Side-chain changes in an antibody Fv directed at a Bacteroidota polyketide cyclase

This site on a polyketide cyclase from Bacteroidota asks a binder to cover nonpolar side chains that lie among acidic and amide groups. Burying those polar groups strips away their water, a cost that hydrogen bonds or salt bridges must repay. All structures and binding effects described here come from computational prediction, with no laboratory measurement behind them.

Target sequence: MQRDVNRLTAQTLIKAPIEMVWELWTNPVHIGKWNNMSEEWHTPVVENDLRAGGKLYLRMETKDGSEGFDYICNYDEIVMYKKIAHTTSDNRKTTITFVETEEGVRLTEAFEPESETPLDVQQEFCQSILNNFKHYAESTV

Starting antibody Fv: VH: EVQLLESGGGLVQPGGSLRLSCAASGFIFSNYAMSWVRQAPGKGLEWVSAISDEGDSTYYADSVKGRFTISRDNSKNTLYLQMNSLRAEDTAVYYCAKPMYFSSYWGQGTLVTVSS VL: DIQMTQSPSSLSASVGDRVTITCRASQSNGKSVNWYQQKPGKAPKLLIYANSRRKSGVPSRFSGSGSGTDFTLTISSLQPEDFATYYCQQNQENYRMTFGQGTKVEIK

Predicted starting complex, target first:
């Protein structure tokens, strides 16, 4: 039995087929286009070994080059079209779920927050990326 | 890049009405909640109203509740504020704001003057 | 409702001075604080978000700190272009934005 204590959650409903949503979520070419929290940022490098024990690597930067960081996690579980779970190097867990509904795919991201950034900012960061993914996916249909 | 351009301000008598518009560009408008914030001459900033990204939730300061209506048209990238039953204390510069923590932008404002 | 109280309401300082502006929330809600700069006749500009994070392009002389109910904006070496009014702001329930009353900084 697993408990999601102290996790933050973001969610969106994407009006697109599950196969398209999964492809756009997992393909490095697409990740590099949608994985941004705001218009000032871009993600110039994405490497994604989508398997249990595989690695996701993202380089995220401001477009003017003034700030940037690396995001690195290892996949714990992949259930095609249903679930992705991964863990950062500082042992924070994330679960992404895909639920098909009559109206589209409900994508939910639940994650353990890091301790230095305020929780409300981390929530807003995550939700903004999901909103951008929704826009990207629905424009691609 | 990001631009928010307010319009529709002017001089109006107490009890009158005005409709403010805010044209948005340089970002994906439908991704974000939007707000109106006002500033009376020589005074501080006061939140007026907010609307969710899809427009399904709206919120108001107590001072304007029942008199002002926020709305948006995501197909036109435009935010609106319908102001009815205007009072002298509604006199202010009205700013359209994208209120995200790390991506906050404000328009230059439009002046509303309510005076006999 | 939560009120944000800034101190001082105004100050005068010389170029090169260290300036500290404080902001106190009437109660804690676990929310972070933003700081805005507003120059005469202009809209507010975001300086600091998430209590202490500088917005891209903001000079390093600006810093923010604090948590809970007590928050601080510091200008480590005041410059002539820093003449402005500064506001703290906190997001509340239902997208409500709560502002401090402002601190006017005048350069001697």
């Amino acid at each position: 039995m697993q408990r999601d204590v102290n996790r933050l959650t973001a969610q969106t409903l994407i009006k697109a087929p599950i196969e398209m949503v999964w492809e756009l979520w997992t393909n490095p070419v697409h990740i590099g286009k949608w994985n941004n929290m705001s218009e000032e940022w871009h993600t110039p490098v994405v490497e994604n070994d989508l398997r249990a024990g595989g690695k996701l690597y993202l380089r995220m930067e401001t477009k003017d080059g003034s700030e940037g960081f690396d995001y690195i996690c290892n996949y714990d579980e992949i259930v095609m079209y249903k679930k992705i779970a991964h863990t950062t190097s500082d042992n924070r867990k994330t679960t992404i779920t895909f639920v098909e509904t009559e109206e589209g795919v409900r994508l939910t991201e639940a994650f353990e927050p890091e301790s230095e950034t305020p929780l409300d900012v981390q929530q807003e960061f995550c939700q903004s990326i999901l909103n951008n993914f929704k826009h990207y996916a629905e424009s691609t249909v | 890049e990001v631009q928010l351009l307010e319009s529709g301000g002017g001089l109006v008598q107490p009890g009158g009405s005005l409709r403010l518009s805010c044209a948005a560009s340089g970002f994906i408008f439908s991704n974000y909640a939007m707000s109106w914030v006002r500033q009376a001459p020589g005074k501080g900033l006061e939140w007026v109203s907010a609307i969710s990204d899809e427009g399904d939730s709206t919120y108001y300061a107590d001072s304007v509740k029942g008199r002002f209506t926020i709305s948006r048209d995501n197909s036109k990238n435009t935010l609106y504020l319908q102001m009815n039953s205007l009072r002298a204390e509604d006199t202010a510069v009205y700013y359209c704001a994208k209120p995200m923590y790390f991506s906050s932008y404000w328009g230059q404002g439009t002046l509303v003057t309510v005076s006999s | 409702d939560i009120q944000m109280t800034q101190s001082p309401s105004s100050l005068s300082a010389s170029v090169g001075d260290r300036v500290t502006i404080t902001c106190r929330a009437s109660q804690s809600n676990g929310k972070s604080v933003n700081w805005y700069q507003q120059k005469p006749g202009k809209a507010p500009k975001l300086l600091i978000y998430a209590n202490s994070r500088r917005k891209s392009g903001v000079p390093s002389r600006f810093s923010g700190s604090g948590s809970g109910t007590d928050f601080t904006l510091t200008i480590s070496s005041l410059q002539p272009e820093d003449f402005a009014t500064y506001y703290c702001q906190q997001n509340q329930e239902n997208y409500r934005m709560t502002f401090g009353q402002g601190t006017k900084v005048e350069i001697k």

The prefixes H: and L: mark the antibody's heavy and light chains, and unprefixed residues belong to the target. Numbering runs sequentially along each chain. At the start, CDR-H3 spans the target's Met37 to Glu40 loop and the helix bearing Asp120 and Glu124. CDR-H1 reaches Asn131 and His135, while the light chain meets Glu40, Asp64 and the region around Pro118.

Relative to the starting design, H:Asp53Phe in CDR-H2 is predicted to weaken the association greatly. The aspartate only grazes Asn131, whereas the ring rests against it, and L:Ala50 loses contact with Val121. A bulky nonpolar group may be a poor partner for this amide.

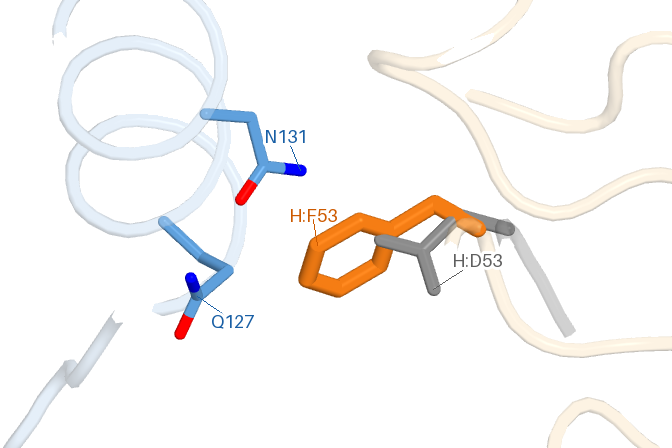
H:Asp53Phe beside Gln127 and Asn131, with the old side chain gray, the new one orange and target residues blue. The close-ups each come from a single predicted structure, whose polar contacts are dashed; the description keeps to bonds found in a majority of the models.

Under the H:Asp53Glu variant, interaction with the target is expected to be favoured. Glutamate keeps the charge and forms a hydrogen bond to Asn131, probably because its extra methylene brings the carboxylate within reach. This becomes the best design so far.

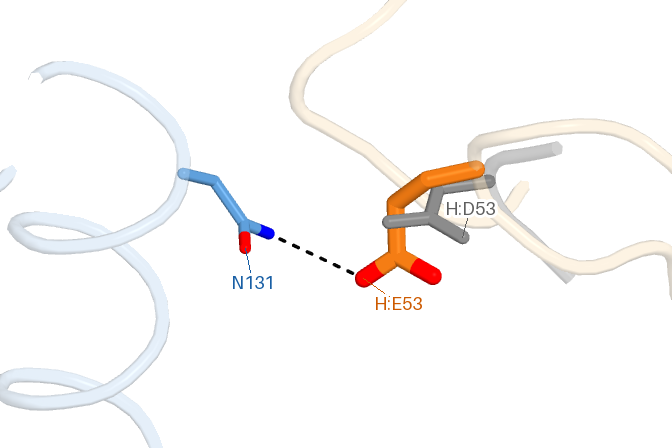
H:Asp53Glu beside Asn131.

The modelled effect of H:Lys98Asn + H:Phe102Met + L:Lys55Tyr is reduced target engagement. The lysines, in CDR-H3 and CDR-L2, give up salt bridges to Glu39 and Glu40 respectively, while the methionine lies against Met37, Val121 and Phe125. Lost charge pairing is a plausible cause, although the swaps are not separated.

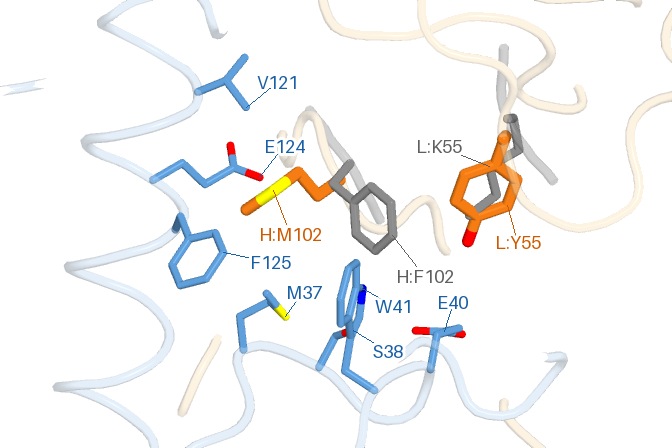
H:Phe102Met + L:Lys55Tyr with Met37, Glu40, Val121 and Phe125.

Relative to the best design so far, H:Ile28Tyr + H:Ser30His in CDR-H1 is predicted to weaken the association sharply. Both rings lean on His135, which the isoleucine already contacts and the serine hardly reaches. Meanwhile H:Ser103 loses its hydrogen bonds to Glu39 and Glu40, suggesting that the added bulk shifts the antibody.

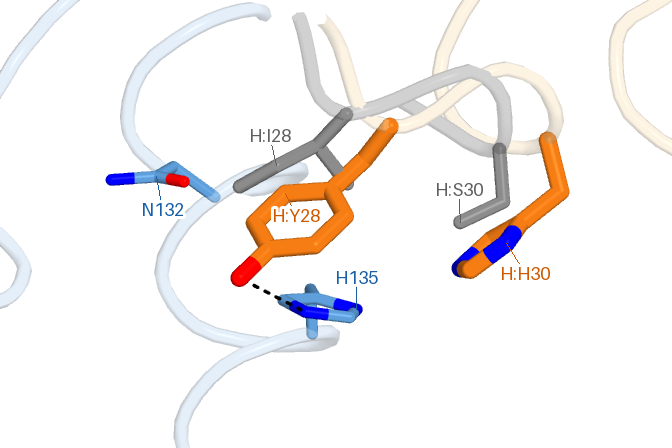
H:Ile28Tyr + H:Ser30His near Asn132 and His135.

Under H:Tyr101Pro in CDR-H3, the computed interaction is essentially unaffected. The tyrosine hydrogen-bonds to Asp120 and covers Val121 and Glu124, while proline merely brushes Glu124. H:Phe102 gains contact with Ser128, but the contacts do not explain why so much loss is tolerated. The swap is not kept.

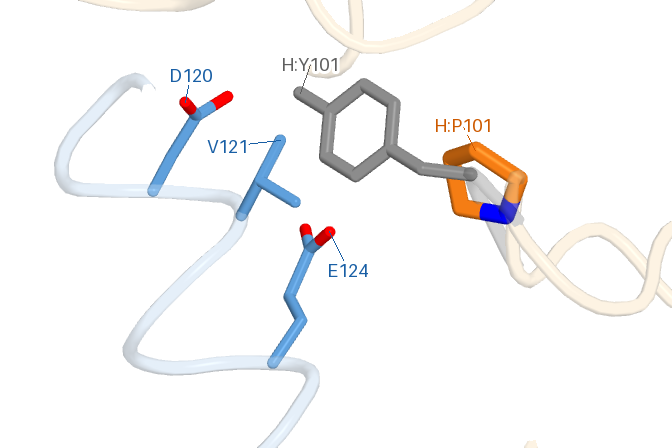
H:Tyr101Pro with Asp120, Val121 and Glu124.

With H:Tyr101Arg + H:Phe102Ile + H:Ser104Asp, modelled engagement is comparable to the best design so far, which stays in place. Arginine forms salt bridges with Asp120 and Glu124, isoleucine adds Met37 to the ring's former contacts, and position H:104 stays clear of the target. The cost of desolvating the charges may offset their pairing.

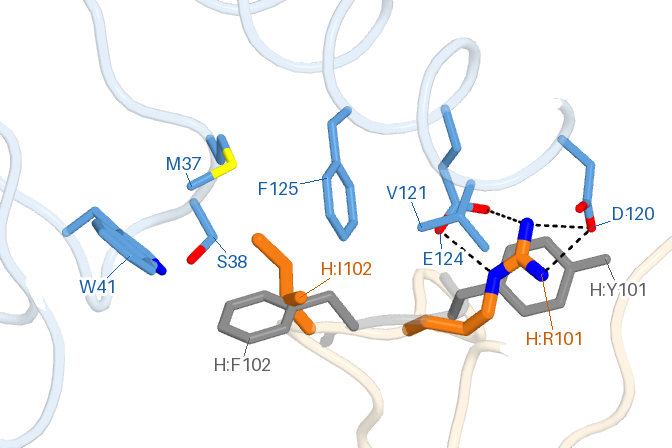
H:Tyr101Arg + H:Phe102Ile with Met37, Asp120, Glu124 and Phe125.

Relative to the best design so far, H:Asn31Leu in CDR-H1 greatly weakens the predicted association. Leucine touches Asn131, Asn132 and His135, but the backbone hydrogen bond to Asn131 and the side-chain bond to Asn132 disappear, as does the bond from H:Glu53. These target amides appear to need polar partners.

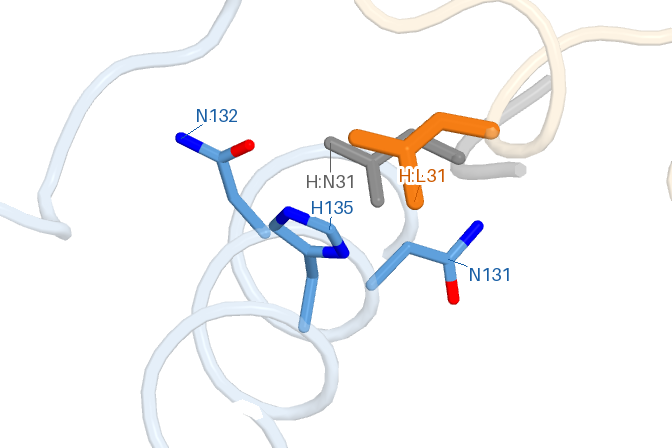
H:Asn31Leu beside Asn131, Asn132 and His135.

Under the H:Tyr101Phe + H:Phe102Tyr variant, interaction is expected to be favoured. H:Phe101 remains on the helix without the hydroxyl bond to Asp120, while the ring at H:102 moves from Ser38 and Phe125 to Glu40, Trp41 and Thr62. H:Ile28 and H:Tyr32 gain contacts with Glu39, so a closer fit to the acidic loop may contribute. Both swaps are carried forward alongside H:Glu53.

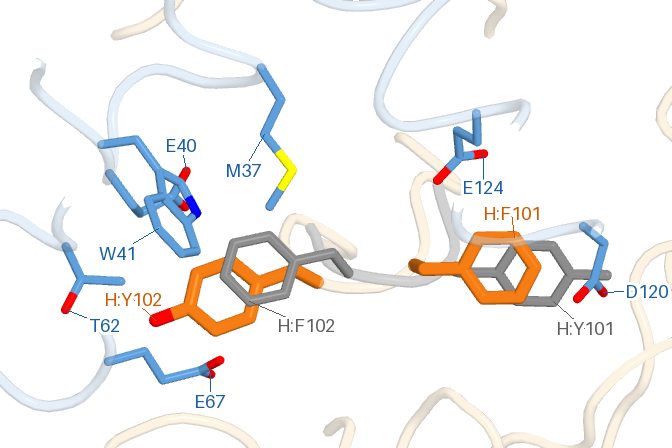
H:Tyr101Phe + H:Phe102Tyr with Glu40, Trp41, Thr62, Asp120 and Glu124.

The computed effect of H:Asn31Gln + H:Tyr105Arg + L:Ser56Pro is a large drop in engagement. Glutamine gains hydrogen bonds to Ser128 but loses the one to Asn132. Arginine abandons the tyrosine's hold on Glu40, and proline cannot reproduce the serine's hydrogen bond to Asp64. Any of these losses could matter.

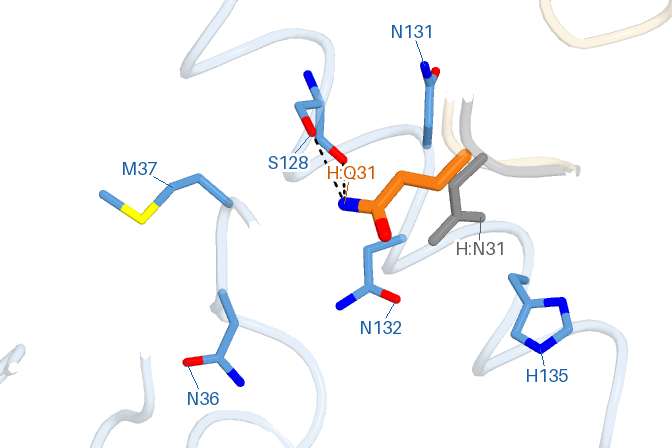
H:Asn31Gln with Ser128, Asn131 and Asn132.

Against the best design so far, H:Phe101Trp + H:Tyr102Phe + L:Lys55Arg is predicted to weaken the association. Tryptophan trades Asp120 for Phe125 and loses the backbone hydrogen bond to Glu124. H:Phe102 contacts only Met37, and the arginine finds no steady partner. The larger indole may crowd its neighbours.

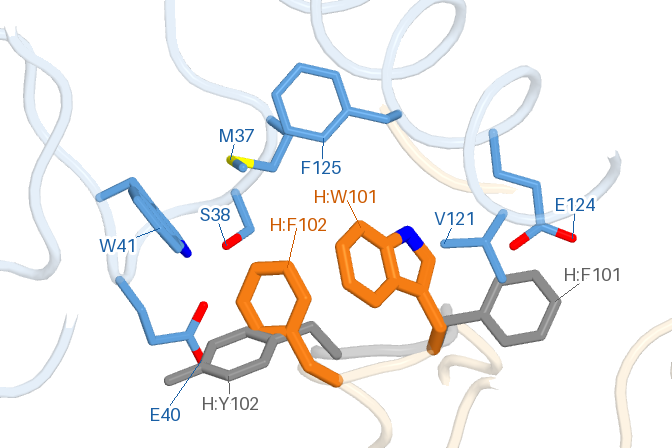
H:Phe101Trp + H:Tyr102Phe with Met37, Val121, Glu124 and Phe125.

Under H:Gly55Glu + H:Tyr102Phe, interaction is expected to be disfavoured. Position H:55 in CDR-H2 makes no lasting contact before or after. The ring at H:102 leaves Glu40, Trp41 and Thr62 for Met37 and Ser38, and L:Tyr49 loses a hydrogen bond to Glu67. Either this rearrangement or the loss of glycine's flexibility could be responsible.

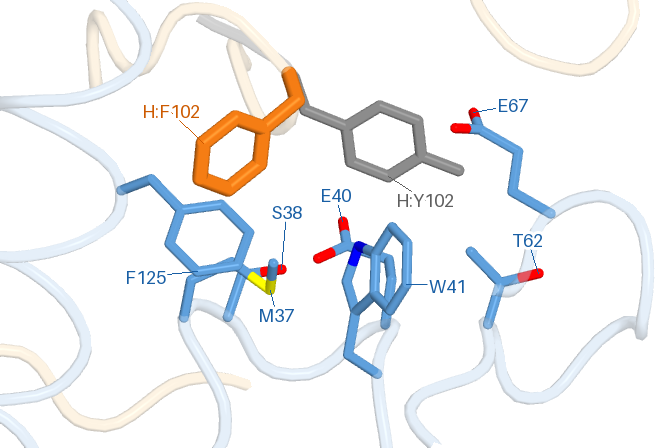
H:Tyr102Phe with Met37, Ser38, Glu40, Trp41 and Thr62.

The modelled effect of H:Phe101Arg + H:Tyr102Ile + L:Arg53Lys is reduced engagement. H:Arg101 again pairs with Asp120 and Glu124, and isoleucine settles against Met37, Trp41 and Phe125. In CDR-L2, the lysine loses its predecessor's hydrogen bond to Thr117. Once more, added salt bridges on this helix come without a net gain.

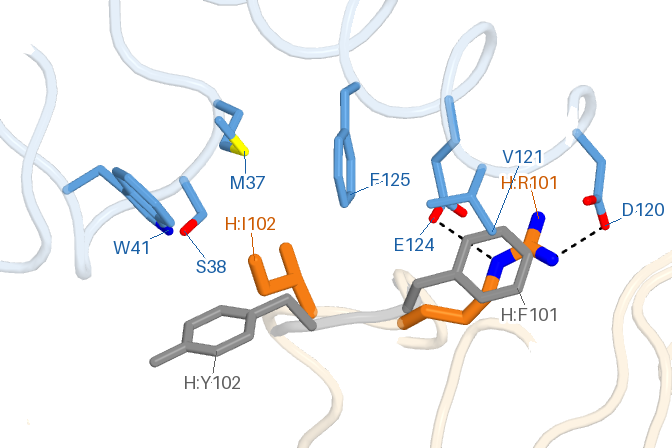
H:Phe101Arg + H:Tyr102Ile with Met37, Trp41, Asp120, Glu124 and Phe125.

Relative to the best design so far, L:Arg96Ala in CDR-L3 leaves the predicted association about the same. Neither side chain holds the target, which fits this tolerance, although L:Lys55 gains a salt bridge to Glu40. The arginine is retained.

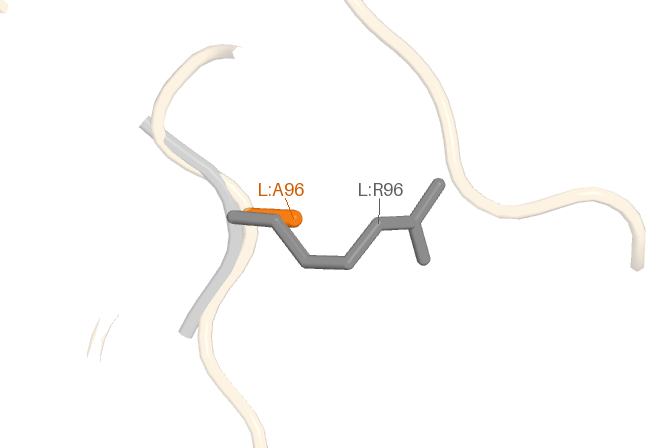
L:Arg96Ala, with no target residue near enough to be drawn.

Under the H:Gly55Glu + H:Asp56Gly variant, interaction is computed to be disfavoured. Neither position engages the target in either form, but nearby H:Glu53 loses its hydrogen bond to Asn131. Moving the glycine may reshape the CDR-H2 turn that presents it.

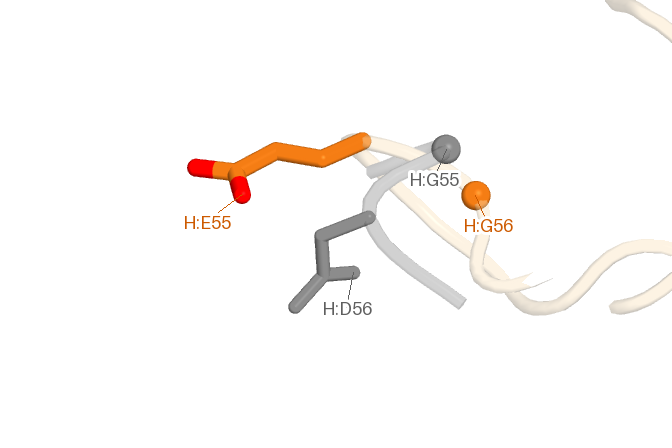
H:Gly55Glu + H:Asp56Gly, with no target residue close enough to show.

With H:Met100Asn + H:Phe101Tyr + H:Tyr102Met, modelled engagement is reduced. Asparagine replaces packing against Glu124 and Ser128 with hydrogen bonds, and tyrosine regains the bond to Asp120. H:Met102 keeps Trp41 but leaves Glu40 and Thr62, while the hydrogen bonds from H:Ile28 and L:Tyr49 vanish. These losses may outweigh the new bonds.

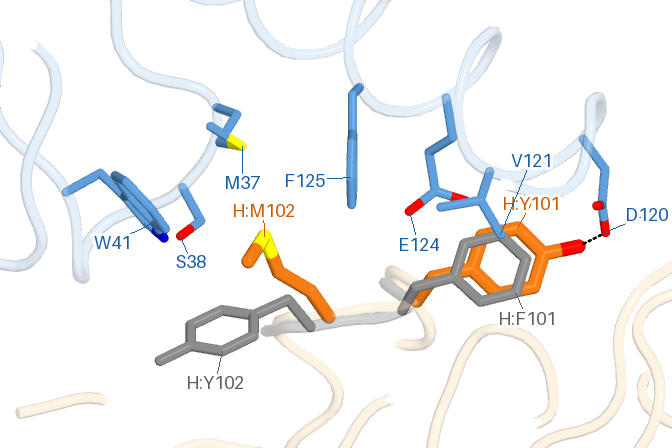
H:Phe101Tyr + H:Tyr102Met with Met37, Trp41, Asp120 and Phe125.

Relative to the best design so far, H:Phe27Tyr + H:Ile28Asp + L:Ser32Thr is predicted to weaken the association severely. The original residues contact Glu39, His135, Pro118 and Asp120 between them. The variant cannot be placed reliably on the target, so there are no new contacts to explain the result.

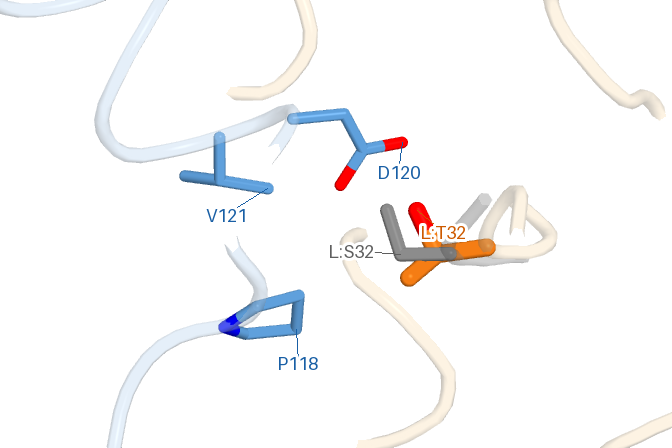
L:Ser32Thr with Pro118, Asp120 and Val121.

Under H:Met100Asn + H:Tyr102Phe + L:Arg53Lys, interaction is expected to be favoured. H:Asn100 hydrogen-bonds to Glu124 and Ser128, and H:Phe102 nestles among Met37, Val121, Glu124 and Phe125 with a backbone bond to Ser38. L:Lys53 largely releases Thr117, while L:Lys55 regains its salt bridge to Glu40. Each swap also appears in a variant predicted to be weaker, so the benefit seems to depend on context. All three are kept.

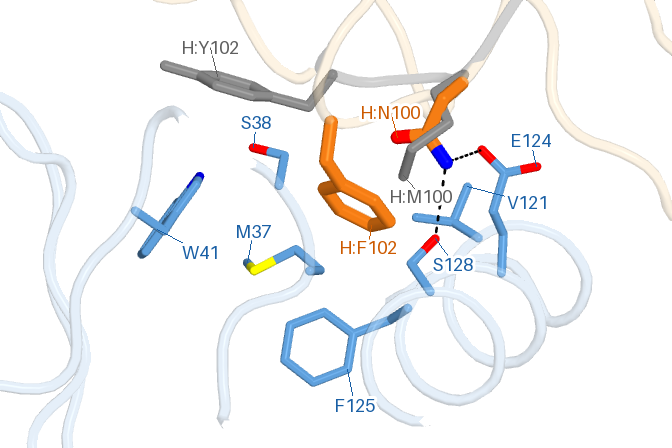
H:Met100Asn + H:Tyr102Phe with Met37, Ser38, Glu124, Phe125 and Ser128.

That variant is the best design overall, with a confidently modelled interface and predicted binding far better than at the start. Its net changes are H:Asp53Glu + H:Met100Asn + H:Tyr101Phe + L:Arg53Lys, since H:102 has returned to phenylalanine.

Final design: VH: EVQLLESGGGLVQPGGSLRLSCAASGFIFSNYAMSWVRQAPGKGLEWVSAISEEGDSTYYADSVKGRFTISRDNSKNTLYLQMNSLRAEDTAVYYCAKPNFFSSYWGQGTLVTVSS VL: DIQMTQSPSSLSASVGDRVTITCRASQSNGKSVNWYQQKPGKAPKLLIYANSKRKSGVPSRFSGSGSGTDFTLTISSLQPEDFATYYCQQNQENYRMTFGQGTKVEIK

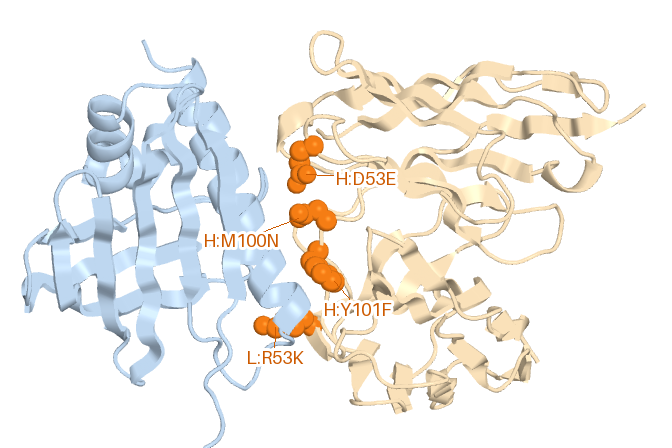
The final complex, with the target pale blue, the binder pale orange and side chains that differ from the start as orange spheres.

The predictions favour an aromatic centre surrounded by well-placed polar groups. H:Phe101 and H:Phe102 cover the surface around Met37, Val121 and Phe125, although H:101 can tolerate proline and the preferred ring at H:102 depends on the accompanying swaps. The target's Asn131 and Asn132 suit hydrogen-bonding partners of matching reach, H:Asn31 and H:Glu53, the latter being the only gain traced to a single swap. H:Asn100 serves Glu124 and Ser128 similarly. The acidic loop is held by H:Lys98, L:Lys55 and H:Tyr105, while the small hydroxyl side chains of L:Ser32 and L:Ser56 meet Asp120 and Asp64.

The predictions disfavour nonpolar replacements facing Asn131 and, on the evidence of combined swaps, extra bulk near His135, removal of the lysines facing the acidic loop, and glutamate in place of H:Gly55. They offer no support for adding arginine at H:101 simply because the helix opposite is acidic.